# Substitutions in a nanobody designed against a Vagococcus DUF1659 protein

Target, a DUF1659 domain-containing protein from Vagococcus (possibly a single domain of it): MKQWESTSLEVYFDVEGETSPKKVSLRNVVQEPEEEAVKGLGQTLGTLSPEEQSYNSSVIVNKSRVL

Starting nanobody (VHH): QVQLVESGGGPVEAGGSLRLSCAASGRTSSILLMAWFRQAPGKEREFLSVLFWKPGIRSIADSVKGRFTMSRDPAKITVYLQMNGLKPEDTAVYYCAAASRVPLEVLDSPSSYSDWGQGTQVTVSS

Folding the sequences together gives this model.
Amino acid sequence: MKQWESTSLEVYFDVEGETSPKKVSLRNVVQEPEEEAVKGLGQTLGTLSPEEQSYNSSVIVNKSRVL
Amino acid sequence: QVQLVESGGGPVEAGGSLRLSCAASGRTSSILLMAWFRQAPGKEREFLSVLFWKPGIRSIADSVKGRFTMSRDPAKITVYLQMNGLKPEDTAVYYCAAASRVPLEVLDSPSSYSDWGQGTQVTVSS
């Protein structure tokens, strides 16, 4: 039996002058977040930093326990 | 300038429920996120939950997952904290906070938020 435990988001940004994307993690978000909502979140987070960075993509991480 | 006013606190019995509200006024169009924190006597402010106004995504701290839920009224700049299964250790002053800019790595830090309410007391008795 599979039981959902949590969903988290990993939001990635390309930062000017850096070779690796920057990651922001959000814990315990709603199960099955809407795609457009996740994109909108990425755009919102992109306005929070003084550095030039652009939203790259998001990863939705689901954790379930198999009993 | 943004003004935040919390309400809905008060005494409640253990196992009970409360719903806190936080109404924003002033220059509210600049608000990107709103958050709930709490501070128990002699302790530091503890992050509880954040809501990103667009797109409405919420994140909640592990310590209250399954008991507390943050929500918003889409018609007003108002957020709520629904608190269920309250315990004496939930006794604290509950604060609403808002920001238009926050460093990405410190969303759960009180120092990241520029606007704060005065707080509302929640007291949970056994």

The site combined a largely hydrophobic helical face of the target, from Ala37 to Leu48, with neighboring strands and loops carrying Val24, Leu26, Arg27 and Asn28. The nanobody's CDR2 lay against the helix and Leu26, CDR1 and CDR3 met Leu48, and framework residues made polar contacts around Arg27 and Asn28.

All structures and binding effects here were computed, not measured. Residues are numbered sequentially along each chain, without an antibody numbering scheme. Substitutions are always in the nanobody, and each variant was compared with the template, the best design up to that point.

## S59E

S59E, in CDR2, was predicted to be deleterious. Ser59 packed against target Leu26 and hydrogen-bonded to the backbone of Arg27. Glutamate kept both contacts and added packing and a salt bridge with Arg27. Nanobody Asp62 already paired with that arginine, so a second carboxylate may not have repaid the cost of shedding its water.

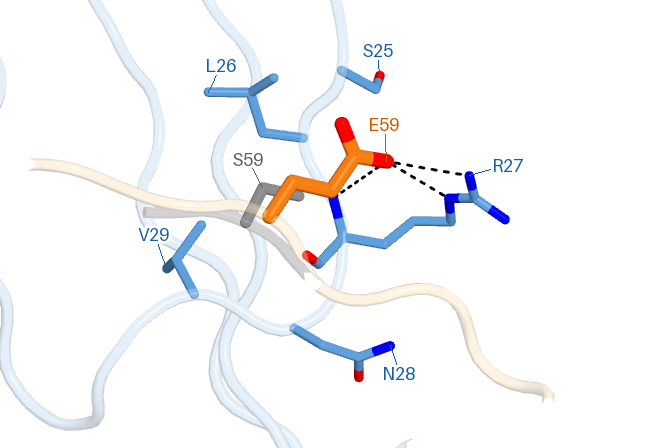
S59E near target Leu26, Arg27 and Asn28, with the old side chain in gray, the new one in orange and target residues in blue. These views use one predicted model apiece and draw its polar contacts as dashes; a bond that most other predictions lack is treated as absent in the text.

## E105Y

The calculation was indifferent to E105Y in CDR3. Glu105 only grazed target Lys22, whereas tyrosine packed against Lys22 and Val24 and hydrogen-bonded to Gln53. Losing a negative charge near the lysine may have offset these gains.

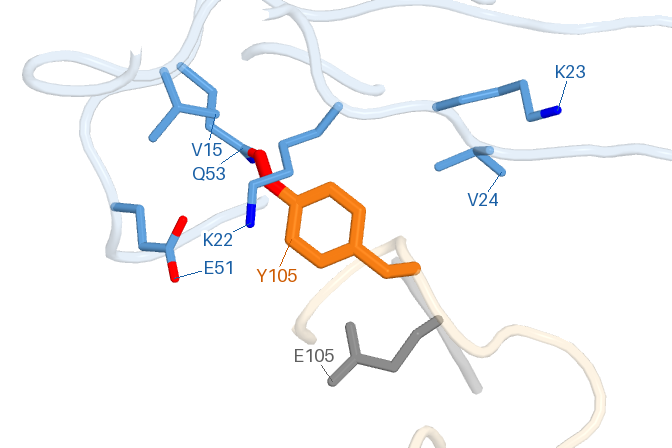
E105Y with target Lys22, Val24 and Gln53.

## S59E + S100F

S59E + S100F was expected to hurt binding. Glu59 again formed a salt bridge with target Arg27, and this time nanobody Asp62 lost its own, suggesting competition. In CDR3, Phe100 only brushed target Leu48, as serine had, and did not rescue S59E.

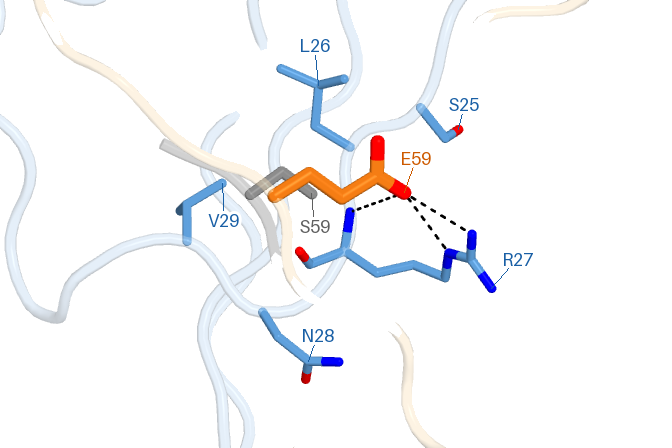
S59E in the double variant, beside target Leu26, Arg27 and Asn28.

## R101H

R101H, in CDR3, was predicted to be neutral. Arginine lightly touched target Leu48, Ser49 and Pro50, while histidine settled against Leu48 alone. The exchange apparently made little difference at this end of the helix.

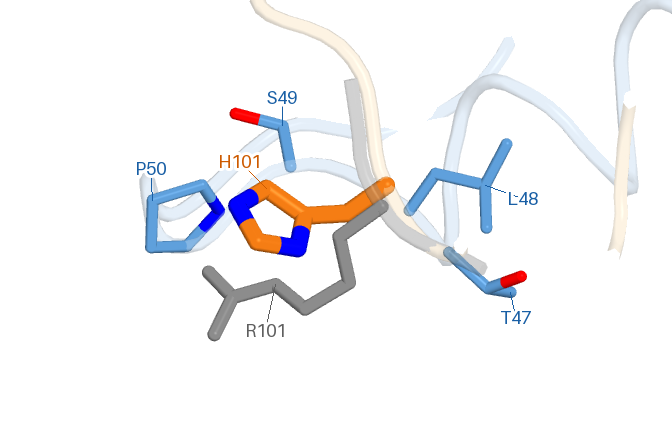
R101H with target Leu48, Ser49 and Pro50.

## L32F

L32F, in CDR1, was expected neither to help nor to hurt. Both side chains packed against target Thr44 and Leu48, so the larger ring found no new partner.

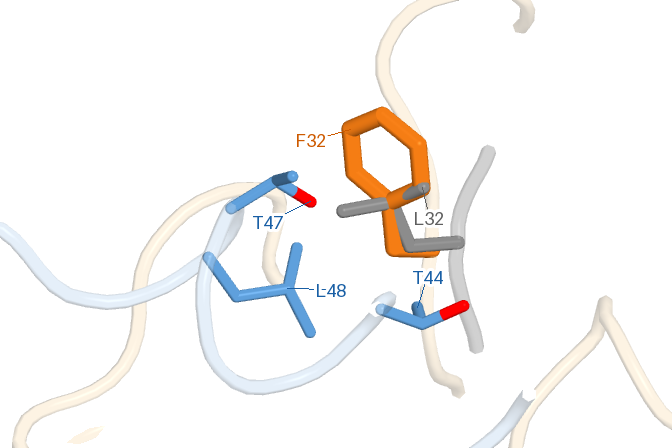
L32F with target Thr44, Thr47 and Leu48.

## R58Q

For R58Q in CDR2, the predicted effect was neutral. Glutamine, like arginine, barely reached target Asn28 and Val29, and the positive charge seemed dispensable.

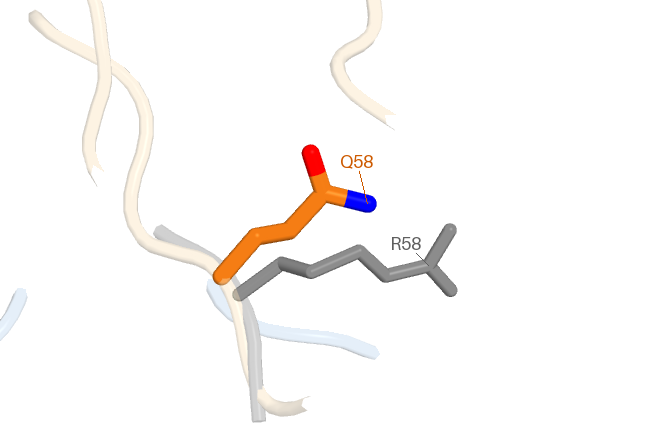
R58Q, with no target residue close enough to be drawn.

## S59K + L104Y

S59K + L104Y was strongly disfavored by the calculation. In the template, Ser59 lay against target Leu26 and Arg27, and CDR3 Leu104 packed among target Phe13, Val24 and Leu45. The variant could not be placed reliably, leaving its contacts unknown. Lysine might have repelled Arg27, or the tyrosine hydroxyl might have fitted poorly among nonpolar residues, but the two effects could not be separated.

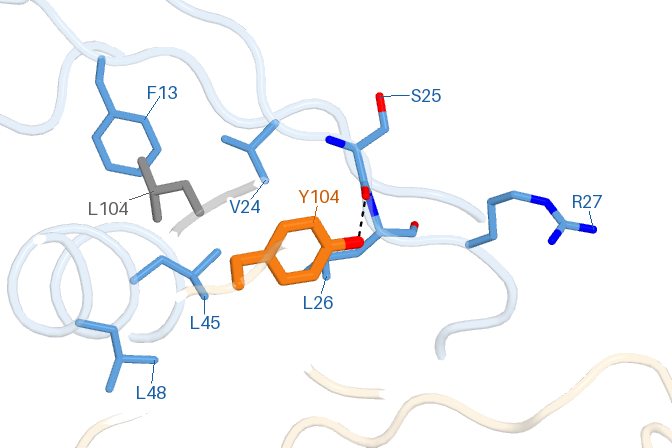
L104Y with target Phe13, Val24, Leu26 and Leu45.

## R58V

R58V was predicted to be beneficial and became the template. The contacts did not explain why: valine merely skimmed target Val30 in addition to Asn28 and Val29, and nanobody Ile57 lost its packing against target Leu9 and Val38. Since glutamine had been neutral, charge removal alone was an unlikely cause. The β-branched valine may instead have steadied the local backbone.

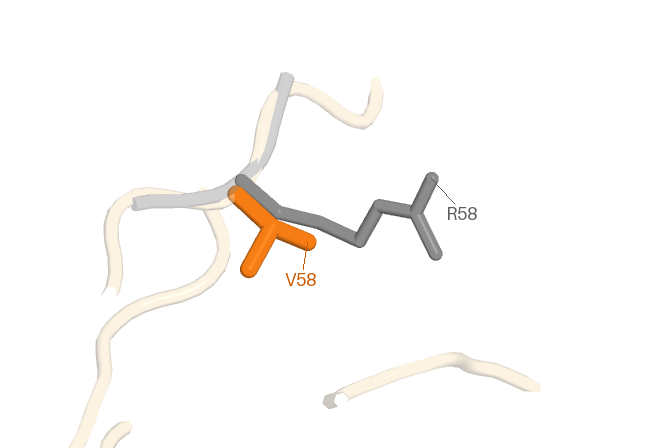
R58V, with no target residue near enough to show.

## R101T + V102Q + L104F

Together, the CDR3 substitutions R101T + V102Q + L104F were predicted to be neutral. Phe104 kept leucine's contacts with target Phe13, Val24, Leu45 and Ser49, and extended to Lys22 and Gln53. Gln102 still packed against target Leu48 but lacked valine's backbone hydrogen bond to it. Thr101 gave up arginine's light touch on Leu48, and nanobody Pro55 left target Gly40. Gains and losses may have canceled.

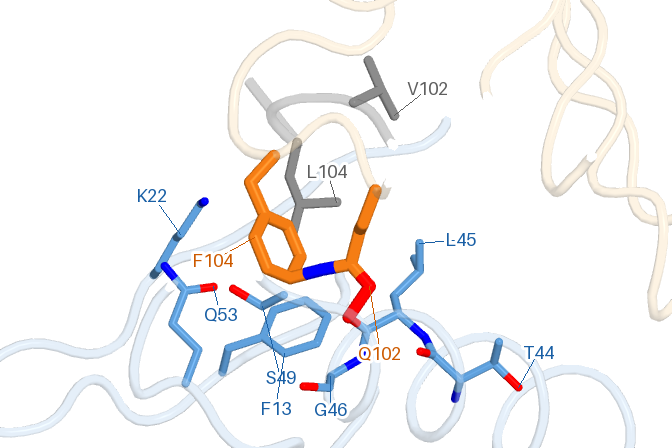
L104F and V102Q with target Phe13, Lys22, Leu45, Ser49 and Gln53.

## V102T + D108E

V102T + D108E, both in CDR3, was expected to help and was carried forward. Thr102 retained the backbone hydrogen bond to target Leu48 but not valine's packing. Asp108 had made no stable contact, whereas the longer Glu108 formed a salt bridge with target Arg27. Elsewhere, nanobody Leu32, Ile57 and Asp62 gained packing against target Thr47, Leu9 and Arg27, respectively. The salt bridge was a plausible contributor, although neither substitution was tested alone.

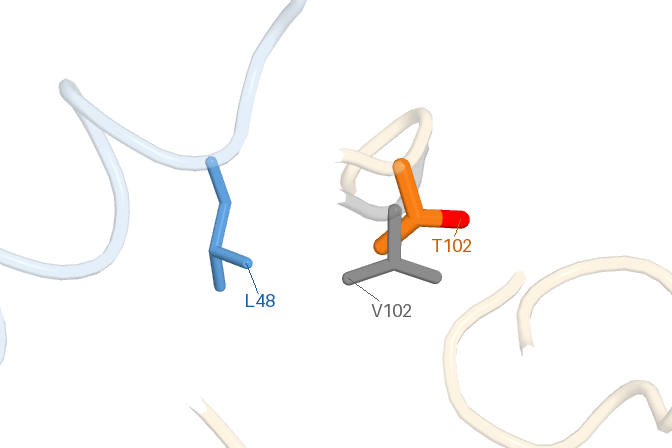
V102T beside target Leu48.

## P55R + R101W + E108D

P55R + R101W + E108D was predicted to be strongly deleterious. Pro55 in CDR2 had covered target Ala37, Gly40 and Leu41, but arginine kept only Gly40, probably a poor match for this nonpolar patch. Returning to Asp108 removed its salt bridge with target Arg27. Trp101 added target Leu48 and Ser49 to arginine's contact with Pro50, yet nanobody Leu33 and Phe52 lost Leu48, and Leu32 lost Thr47. Any of the three substitutions could have contributed.

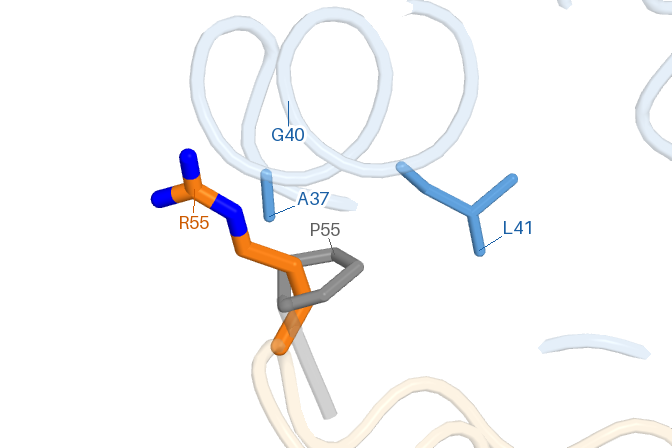
P55R with target Ala37, Gly40 and Leu41.

## P55F + P103Y + S109D

The calculation favored P55F + P103Y + S109D, which became the template. Phe55 kept proline's contacts with target Ala37, Gly40 and Leu41 and added Thr44; a flat ring can lie close to a helix where glycine leaves room. In CDR3, Tyr103 packed against target Pro50, which Pro103 had only grazed, while position 109 remained without a stable contact.

Nanobody Leu104 and Glu105 also gained target Val11 and Val24, respectively, although Leu32 lost Thr47 and Leu48, and Leu33 lost Leu48. The aromatic packing plausibly helped, but the credit belonged to the set.

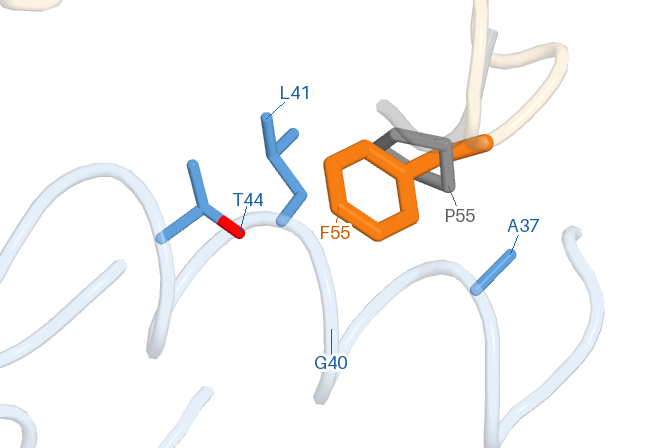
P55F with target Ala37, Gly40, Leu41 and Thr44.

## F55Y + R101H + Y103R

F55Y + R101H + Y103R was neither favored nor disfavored by the calculation. Tyr55 preserved the ring's packing and added hydrogen bonds to target Thr44 and the Gly40 backbone. However, His101 lost the hydrogen bond that Arg101 made to the target Leu48 backbone in this template, and Arg103 lost the packing against Pro50. The changes may have balanced.

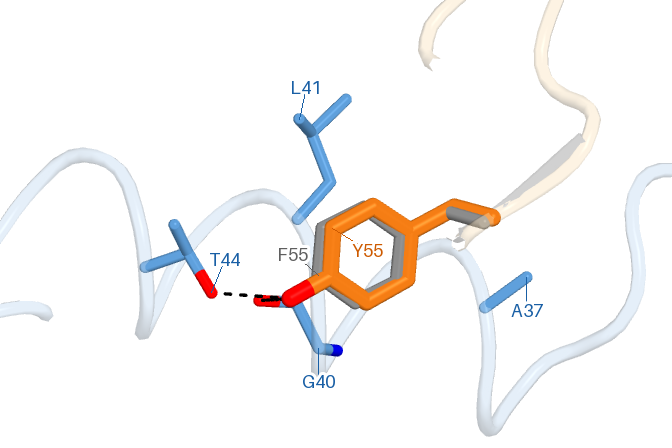
F55Y with target Ala37, Gly40, Leu41 and Thr44.

## V106D

V106D, in CDR3, was expected to hurt. Neither residue held a stable contact with the target, so the effect was probably indirect. Nanobody Leu104 lost target Val11, Glu105 lost Val24, and the backbone pairing of Ile60 moved from target Asn28 to Arg27. Nanobody Leu32 and Phe52 gained packing against target Leu48 and Leu45, respectively. Another acid near Glu105, Glu108 and Asp109 may have distorted the loop.

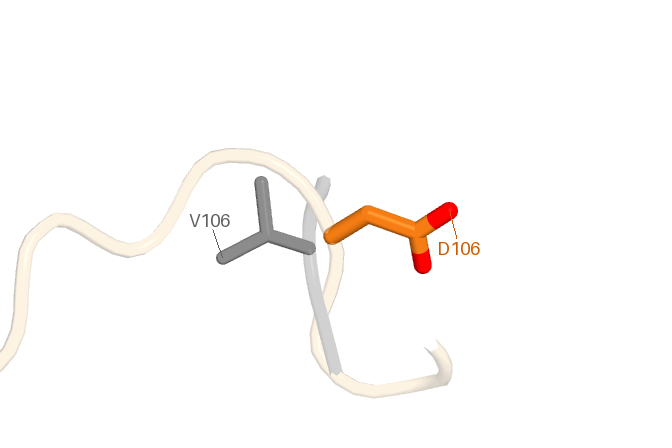
V106D, with the old binder laid onto the new pose and no target residue close enough to be drawn.

## L104I + L107V

The CDR3 pair L104I + L107V was disfavored by the calculation. Ile104 kept leucine's contacts with target Val11, Val24 and Leu45 and added Phe13 and Leu26. Position 107 only brushed target Leu26 before and after, and nanobody Phe52 gained Leu45. These broader contacts did not account for the outcome.

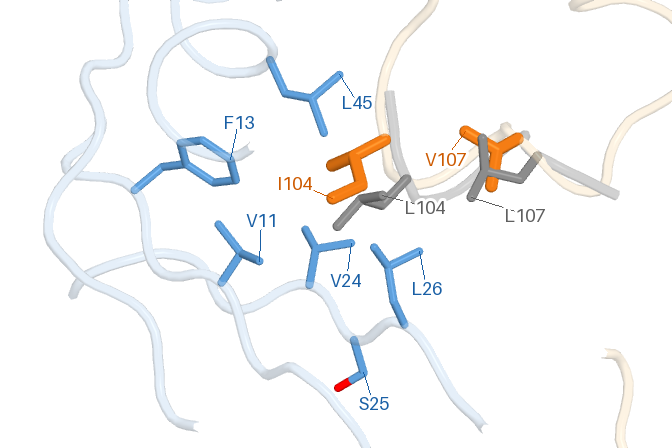
L104I and L107V with target Val11, Phe13, Val24, Leu26 and Leu45.

## L104I

L104I alone was predicted to be deleterious. Isoleucine retained target Leu45 but lost Val11 and Val24. Nanobody Glu105 shifted its packing from target Val24 to Lys22, and Phe55 lost Thr44, while Leu32 gained Leu48 and Ile60 gained a backbone bond to Arg27. Because both isoleucine variants fared worse despite different contacts, branching next to the backbone may have suited this position poorly.

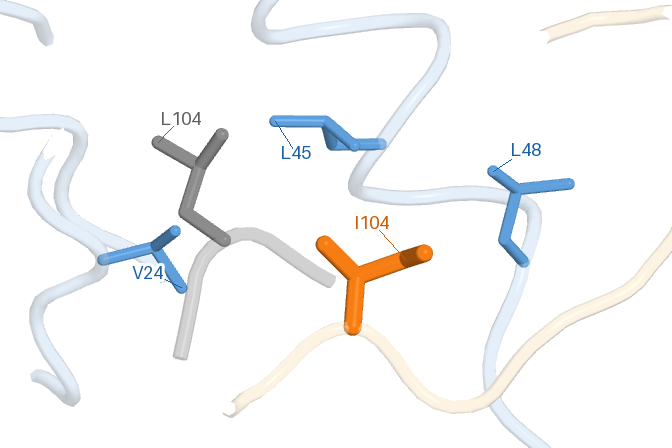
L104I with target Val24, Leu45 and Leu48, the old binder laid onto the new pose.

## The resulting design

The best design carried P55F + R58V + V102T + P103Y + D108E + S109D. Its predicted binding was far better than that of the start, and its modelled interface was moderately confident.

Final nanobody: QVQLVESGGGPVEAGGSLRLSCAASGRTSSILLMAWFRQAPGKEREFLSVLFWKFGIVSIADSVKGRFTMSRDPAKITVYLQMNGLKPEDTAVYYCAAASRTYLEVLEDPSSYSDWGQGTQVTVSS

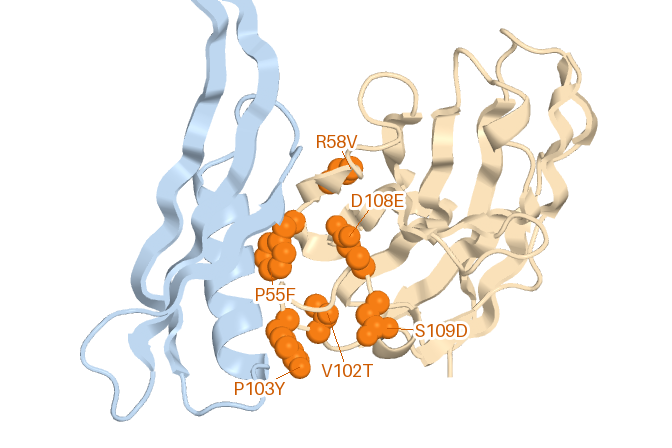
The final complex, with the target in pale blue, the nanobody in pale orange and side chains that differ from the start as orange spheres.

## What the predictions favored for this target

The predictions favored nonpolar coverage of the target helix by nanobody Phe52, Phe55 and Ile57, all of which met target Leu41. An aromatic ring at position 55 fitted over target Ala37, Gly40 and Thr44. In CDR3, Leu104 packed among target Val11, Val24 and Leu45, Tyr103 lay against Pro50, and Arg101 bonded to the Leu48 backbone. Valine was preferred at position 58 despite its minimal contact.

On the polar side, the favored design kept a small serine at position 59 and paired the Ile60 backbone with target Asn28. Nanobody Asp62 and Glu108 formed salt bridges with target Arg27, Glu105 formed one with Lys22, and Lys65 bonded to the Glu5 backbone.

The calculation argued against glutamate at 59, isoleucine at 104 and aspartate at 106. Arginine at 55 and the S59K + L104Y pair also merited caution, although their individual effects were not isolated. An added contact, even a salt bridge, did not by itself ensure better predicted binding.